# Fitting a Minibinder to a Fungal Phosphodiesterase

The target was the 2',3'-cyclic-nucleotide 3'-phosphodiesterase of the fungus Phaeosphaeria nodorum. Its binding site combined a polar patch of strand residues with surrounding loops bearing aromatic and acidic side chains.

Target sequence: MPGSSLWLLPPKSHRLNSILPTLIDQTSSHFGSAHRFLPHVTITSEISPSTHSPNPQAWLDSLEISSGDKIEVMFEKLASEDVFFRKLYIKCHKTEGLKKLAVLCRREVEGFGEEREAAKWATESYNPHLSLLYHDCPSIDASGLAEIEKLAQSTGVNLNGQSDLGGWSGGRLVLVPTDKSIDQWSPIAEREL

Starting binder, 63 residues: MKEIRKILKKILKYIVKILKELMHIIGDSAAMGSGSKETQKMIKYFNELYKIRRKIKELLKKM

The binder consisted of two helices joined by a loop. From that loop, Asp28 hydrogen-bonded to target Ser5, Trp7 and Thr42, while both helices leaned on target Phe84 and Phe85. All structures and binding outcomes described here were computed, not measured. Each round started from the baseline, the best design up to that point.

## The loop and its flanks

Round 1 combined G33R+S36T+K44D. Gly33 had grazed target Arg86, Ser36 had hydrogen-bonded to target Glu46, and Lys44 had no lasting partner. The variant outperformed the starting design in silico and became the baseline. Arg33 formed a salt bridge with target Glu81, though near the like-charged Arg86, and Asp44 stayed unengaged. Thr36 kept the bonds to Glu46 and added packing, plausibly through its extra methyl group, but no mutation could be credited alone.

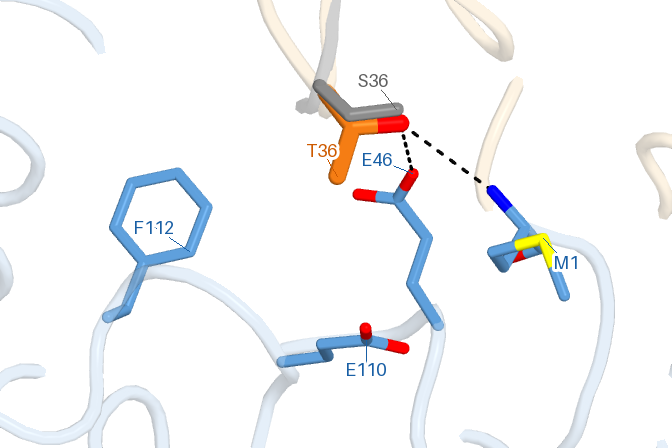
S36T is shown with target Met1, Glu46, Glu110 and Phe112, the old side chain in gray, the new in orange and target residues in blue. Each close-up shows one of several predicted models, with close polar atoms joined by dashes; the text goes by what most predictions agree on, which may be fewer bonds.

Round 2 tried S29A+M32Q. Ser29 had brushed target Ser45 and Glu46, while Met32 lay against target Thr42, Thr44, Ser45 and Trp121. Predicted affinity was about the same, so the baseline stood. Ala29 settled against Glu46, and Gln32 retained only Thr42 of those four partners. Its backbone bond to target Arg86 survived, perhaps cushioning the change.

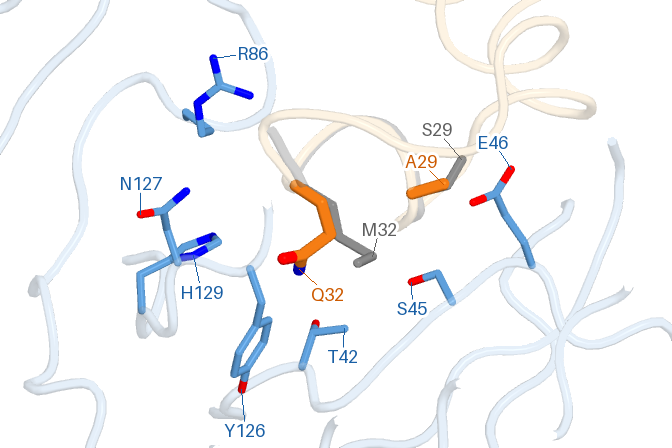
S29A+M32Q is shown among target residues including Thr42, Ser45, Glu46 and Arg86.

Round 3 introduced H24L+T39M on either side of the loop. His24 had touched target Lys180 and hydrogen-bonded to Ser181, and Thr39 had hydrogen-bonded to target Glu46. The pair was predicted to boost binding slightly and was carried forward. Both hydrogen bonds disappeared, leaving Leu24 against Lys180 and Met39 against Glu46. Nonpolar contact with the carbon stems of those charged residues may have compensated.

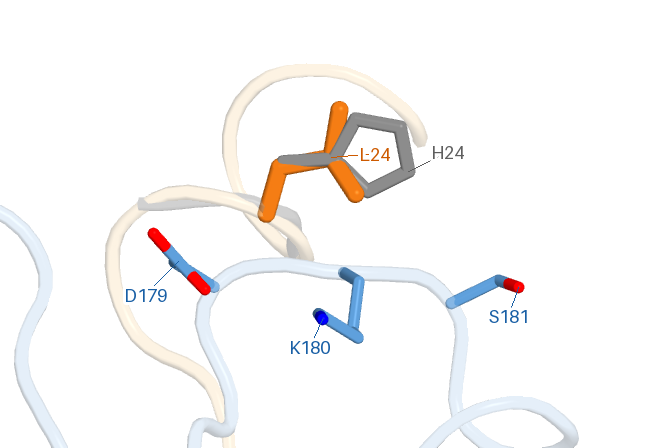
H24L is shown beside target Asp179, Lys180 and Ser181.

In round 4, R33E reversed the charge of the arginine lying between target Glu81 and Arg86. By the model, binding was about as likely as before, and arginine stayed. Glu33 hydrogen-bonded to target Asn127 but sat near Glu81. With neighbors of both signs, either charge probably met a mixture of attraction and repulsion.

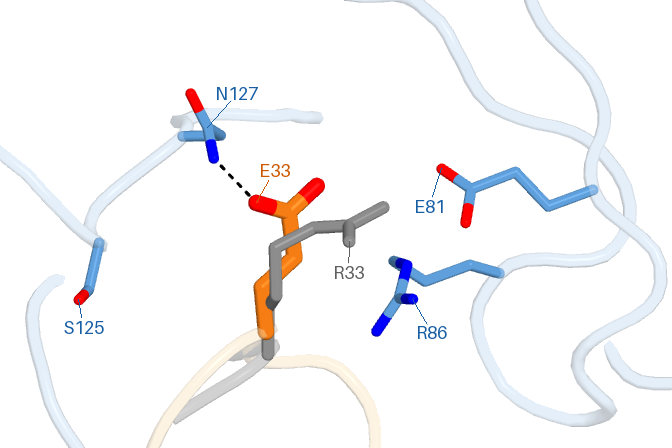
R33E is shown with target Glu81, Arg86, Ser125 and Asn127.

## The second helix at the acidic patch

Round 5 tested R54Y. Arg54 had formed salt bridges with target Asp82 and Asp136 and a hydrogen bond to the backbone of target Cys137. Predicted affinity was lower, and the mutation was dropped. Tyr54 rested on target Asp136, Cys137 and Pro138 without those polar links. Packing apparently could not replace a positive charge here, even though binder Lys57 picked up a bridge to Asp136.

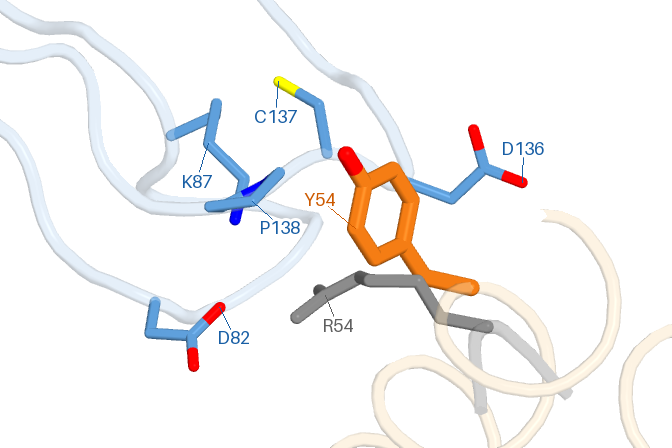
R54Y is shown with target Asp82, Lys87, Asp136, Cys137 and Pro138.

## The center of the loop

Round 6 made the mutation A30G. Ala30 had touched target Phe85 and bonded through its backbone to target Arg86. The variant was more likely to bind, by the model, and became the baseline. Gly30 itself made little contact, but binder Ala31 now met Phe85 and binder Thr36 pressed against target Glu46. Glycine may have let the loop adopt a more comfortable conformation.

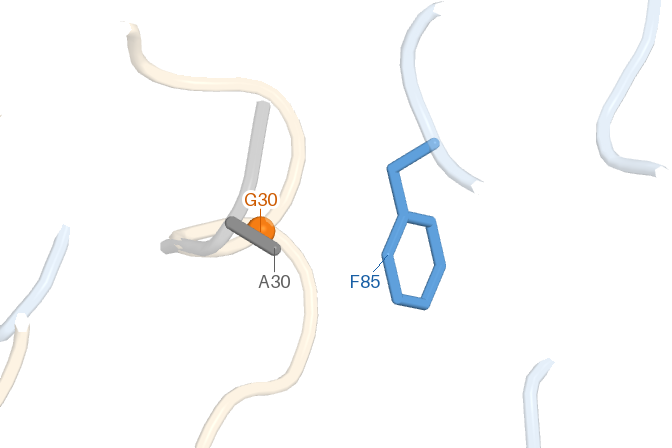
A30G is shown next to target Phe85.

Round 7 tried R33Q, replacing an arginine that engaged target Glu81, Tyr89 and Asn127. The variant performed comparably in silico and was not adopted. Gln33 only skimmed the surface, suggesting that the salt bridge had offered little net benefit.

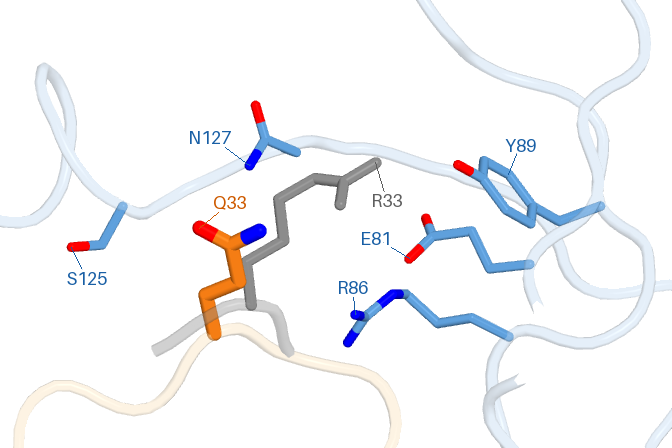
R33Q is shown with target Glu81, Arg86, Tyr89, Ser125 and Asn127.

Round 8 combined D28E+S29A+G35A. Asp28 had hydrogen-bonded to target Ser5, Trp7 and Thr42, and Ser29 to target Ser45, while Gly35 scarcely reached target Glu46 and Arg106. Predicted binding hardly moved, leaving the baseline in place. Glu28 kept all three bonds and added one to target His40, Ala29 exchanged its bond for contact with Glu46, and Ala35 remained peripheral. Gains and losses may have canceled.

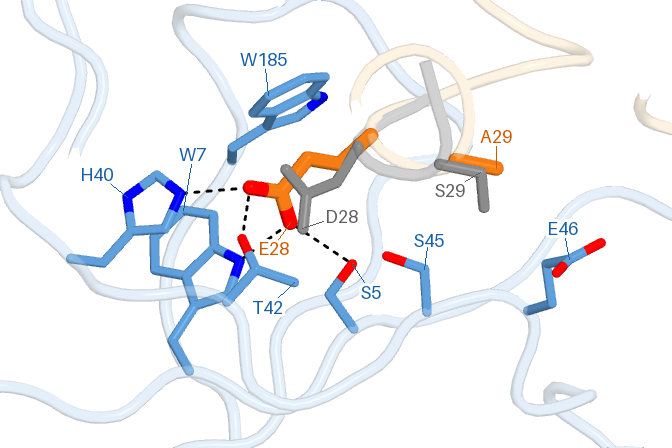
D28E+S29A is shown among target residues including Ser5, Trp7, His40, Thr42 and Glu46.

Round 9 tested R33M, again replacing the partner of target Glu81, Tyr89 and Asn127. Predicted affinity was essentially unchanged, and Arg33 remained. Met33 lay on target Ser125 and made a backbone bond to target Trp121. Four quite different side chains had now fared alike, implying a tolerant position.

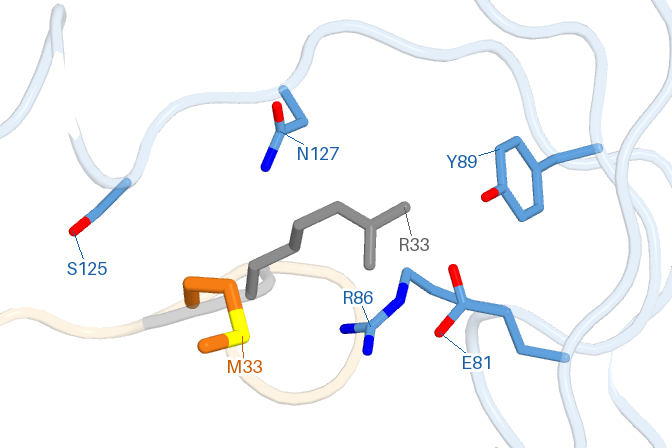
R33M is shown with target Glu81, Arg86, Tyr89, Ser125 and Asn127.

## The helical faces

Round 10 altered both helices with I25F+R53N. Ile25 had lightly contacted target Met1 and Pro2, and Arg53 had formed a salt bridge with target Asp136. The variant underperformed in silico and was set aside. Phe25 made fuller contact with Met1 and Pro2, whereas Asn53 had no steady partner. The lost bridge was a plausible cause, although the two mutations were not separated.

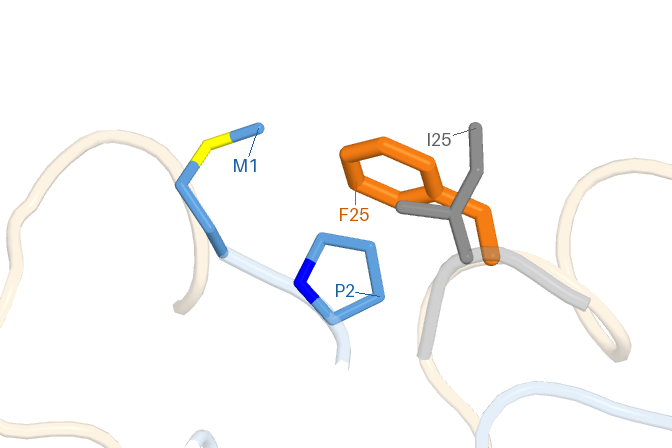
I25F is shown beside target Met1 and Pro2.

In round 11, N47Y enlarged a second-helix residue that rested on target Val83. It was predicted to diminish binding sharply and was rejected. Tyr47 added contact with target Phe84 and a bond to the backbone of target Phe85, but binder Asp28 and Thr36 lost packing against target Trp185 and Glu46, respectively. The ring may have shifted the binder, though the contacts did not fully explain so large a decline.

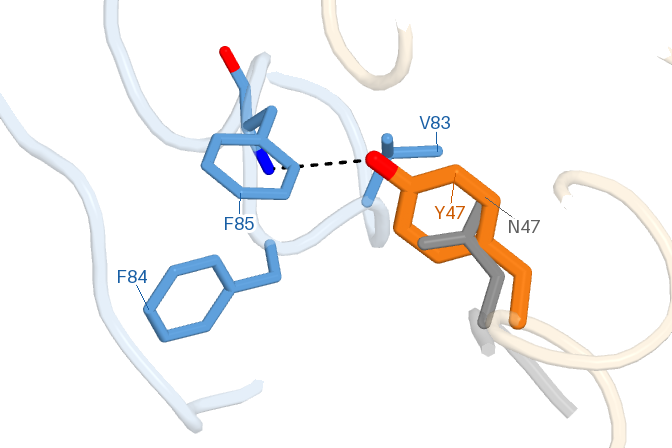
N47Y is shown with target Val83, Phe84 and Phe85.

## Along the loop backbone

Round 12 introduced G30K+A31F. Gly30 had lain loosely by target Val83, Phe85 and Arg86, while Ala31 touched Phe85 and made a backbone bond to Arg86. By the model, the variant was far less likely to bind, and it was discarded. It could not be placed reliably on the target, so its contacts were unknown. The two bulky side chains together probably exceeded the available room.

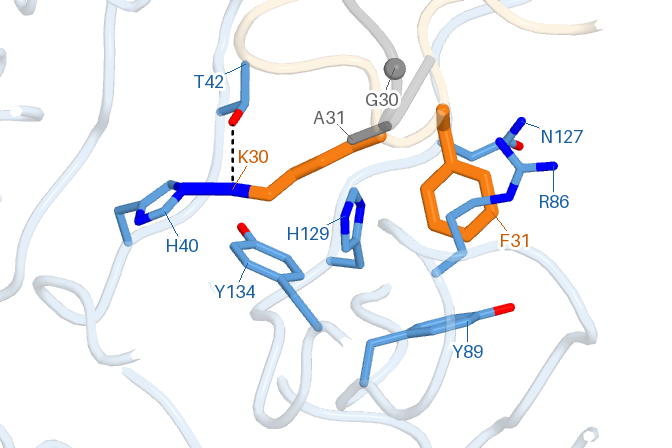
G30K+A31F is shown with the old binder laid onto the new pose, near target residues including His40, Arg86, Tyr89 and His129.

Round 13 tried G27L at the start of the loop, where glycine had made only glancing contact with target Phe85, Thr178 and Trp185. Predicted affinity was much lower, so glycine stayed. Leu27 packed against target Phe84, Phe85, Tyr134, Ile182 and Trp185, but binder Asp28 lost its packing with target Ser5, Thr42 and Trp185. Filling this hydrophobic space seemingly unseated the neighboring aspartate.

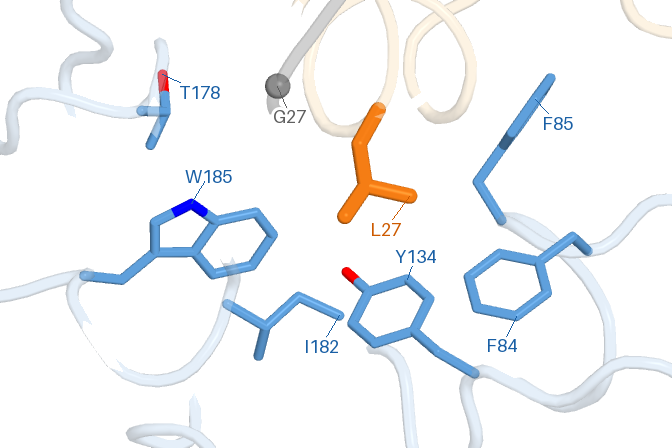
G27L is shown with target Phe84, Phe85, Tyr134, Thr178, Ile182 and Trp185.

Round 14 tested S34G, at a serine whose backbone hydrogen-bonded to target Trp121. The mutation was predicted to boost binding and was kept. Gly34 preserved that bond, and binder Arg33 gained packing against target Arg86. With so little change in contacts, greater backbone freedom was a possible explanation.

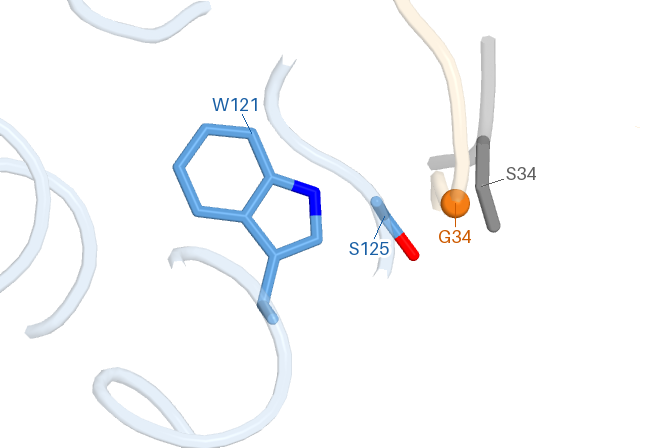
S34G is shown beside target Trp121 and Ser125.

## The interface as a whole

The best design carried H24L+A30G+G33R+S34G+S36T+T39M+K44D. It far outperformed the starting binder in silico, and its interface was predicted with confidence.

Final sequence: MKEIRKILKKILKYIVKILKELMLIIGDSGAMRGGTKEMQKMIDYFNELYKIRRKIKELLKKM

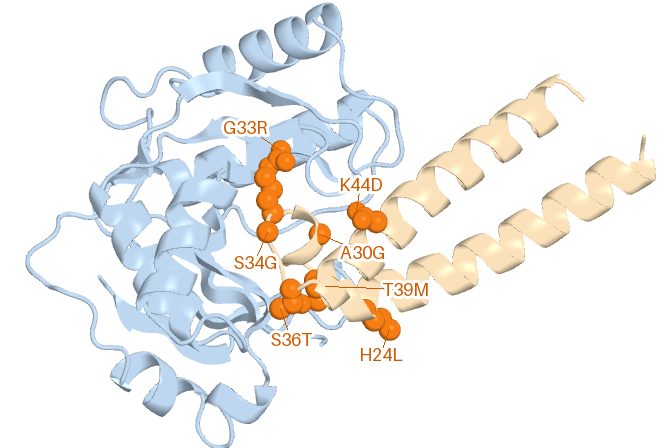
The final complex is shown with the target in pale blue, the binder in pale orange and side chains that differ from the start as orange spheres.

The predictions favored a compact loop presenting an acidic residue at binder position 28 to target Ser5, Trp7 and Thr42. Around it, binder Met23, Ile26, Phe46 and Tyr50 covered target Phe84 and Phe85, although these hydrophobic positions were never varied. Binder Thr36 and Met39 engaged target Glu46, and arginines at binder positions 53 and 54 suited target Asp136 and Asp82, with the clearer evidence at 54. Binder position 33 accepted charged, polar and nonpolar side chains.

The model also preferred glycine at binder positions 27, 30 and 34. It disfavored removing the positive charges facing the acidic patch, and most strongly disfavored added bulk at 27, at 47, or at 30 and 31 together, even where a larger side chain made new contacts.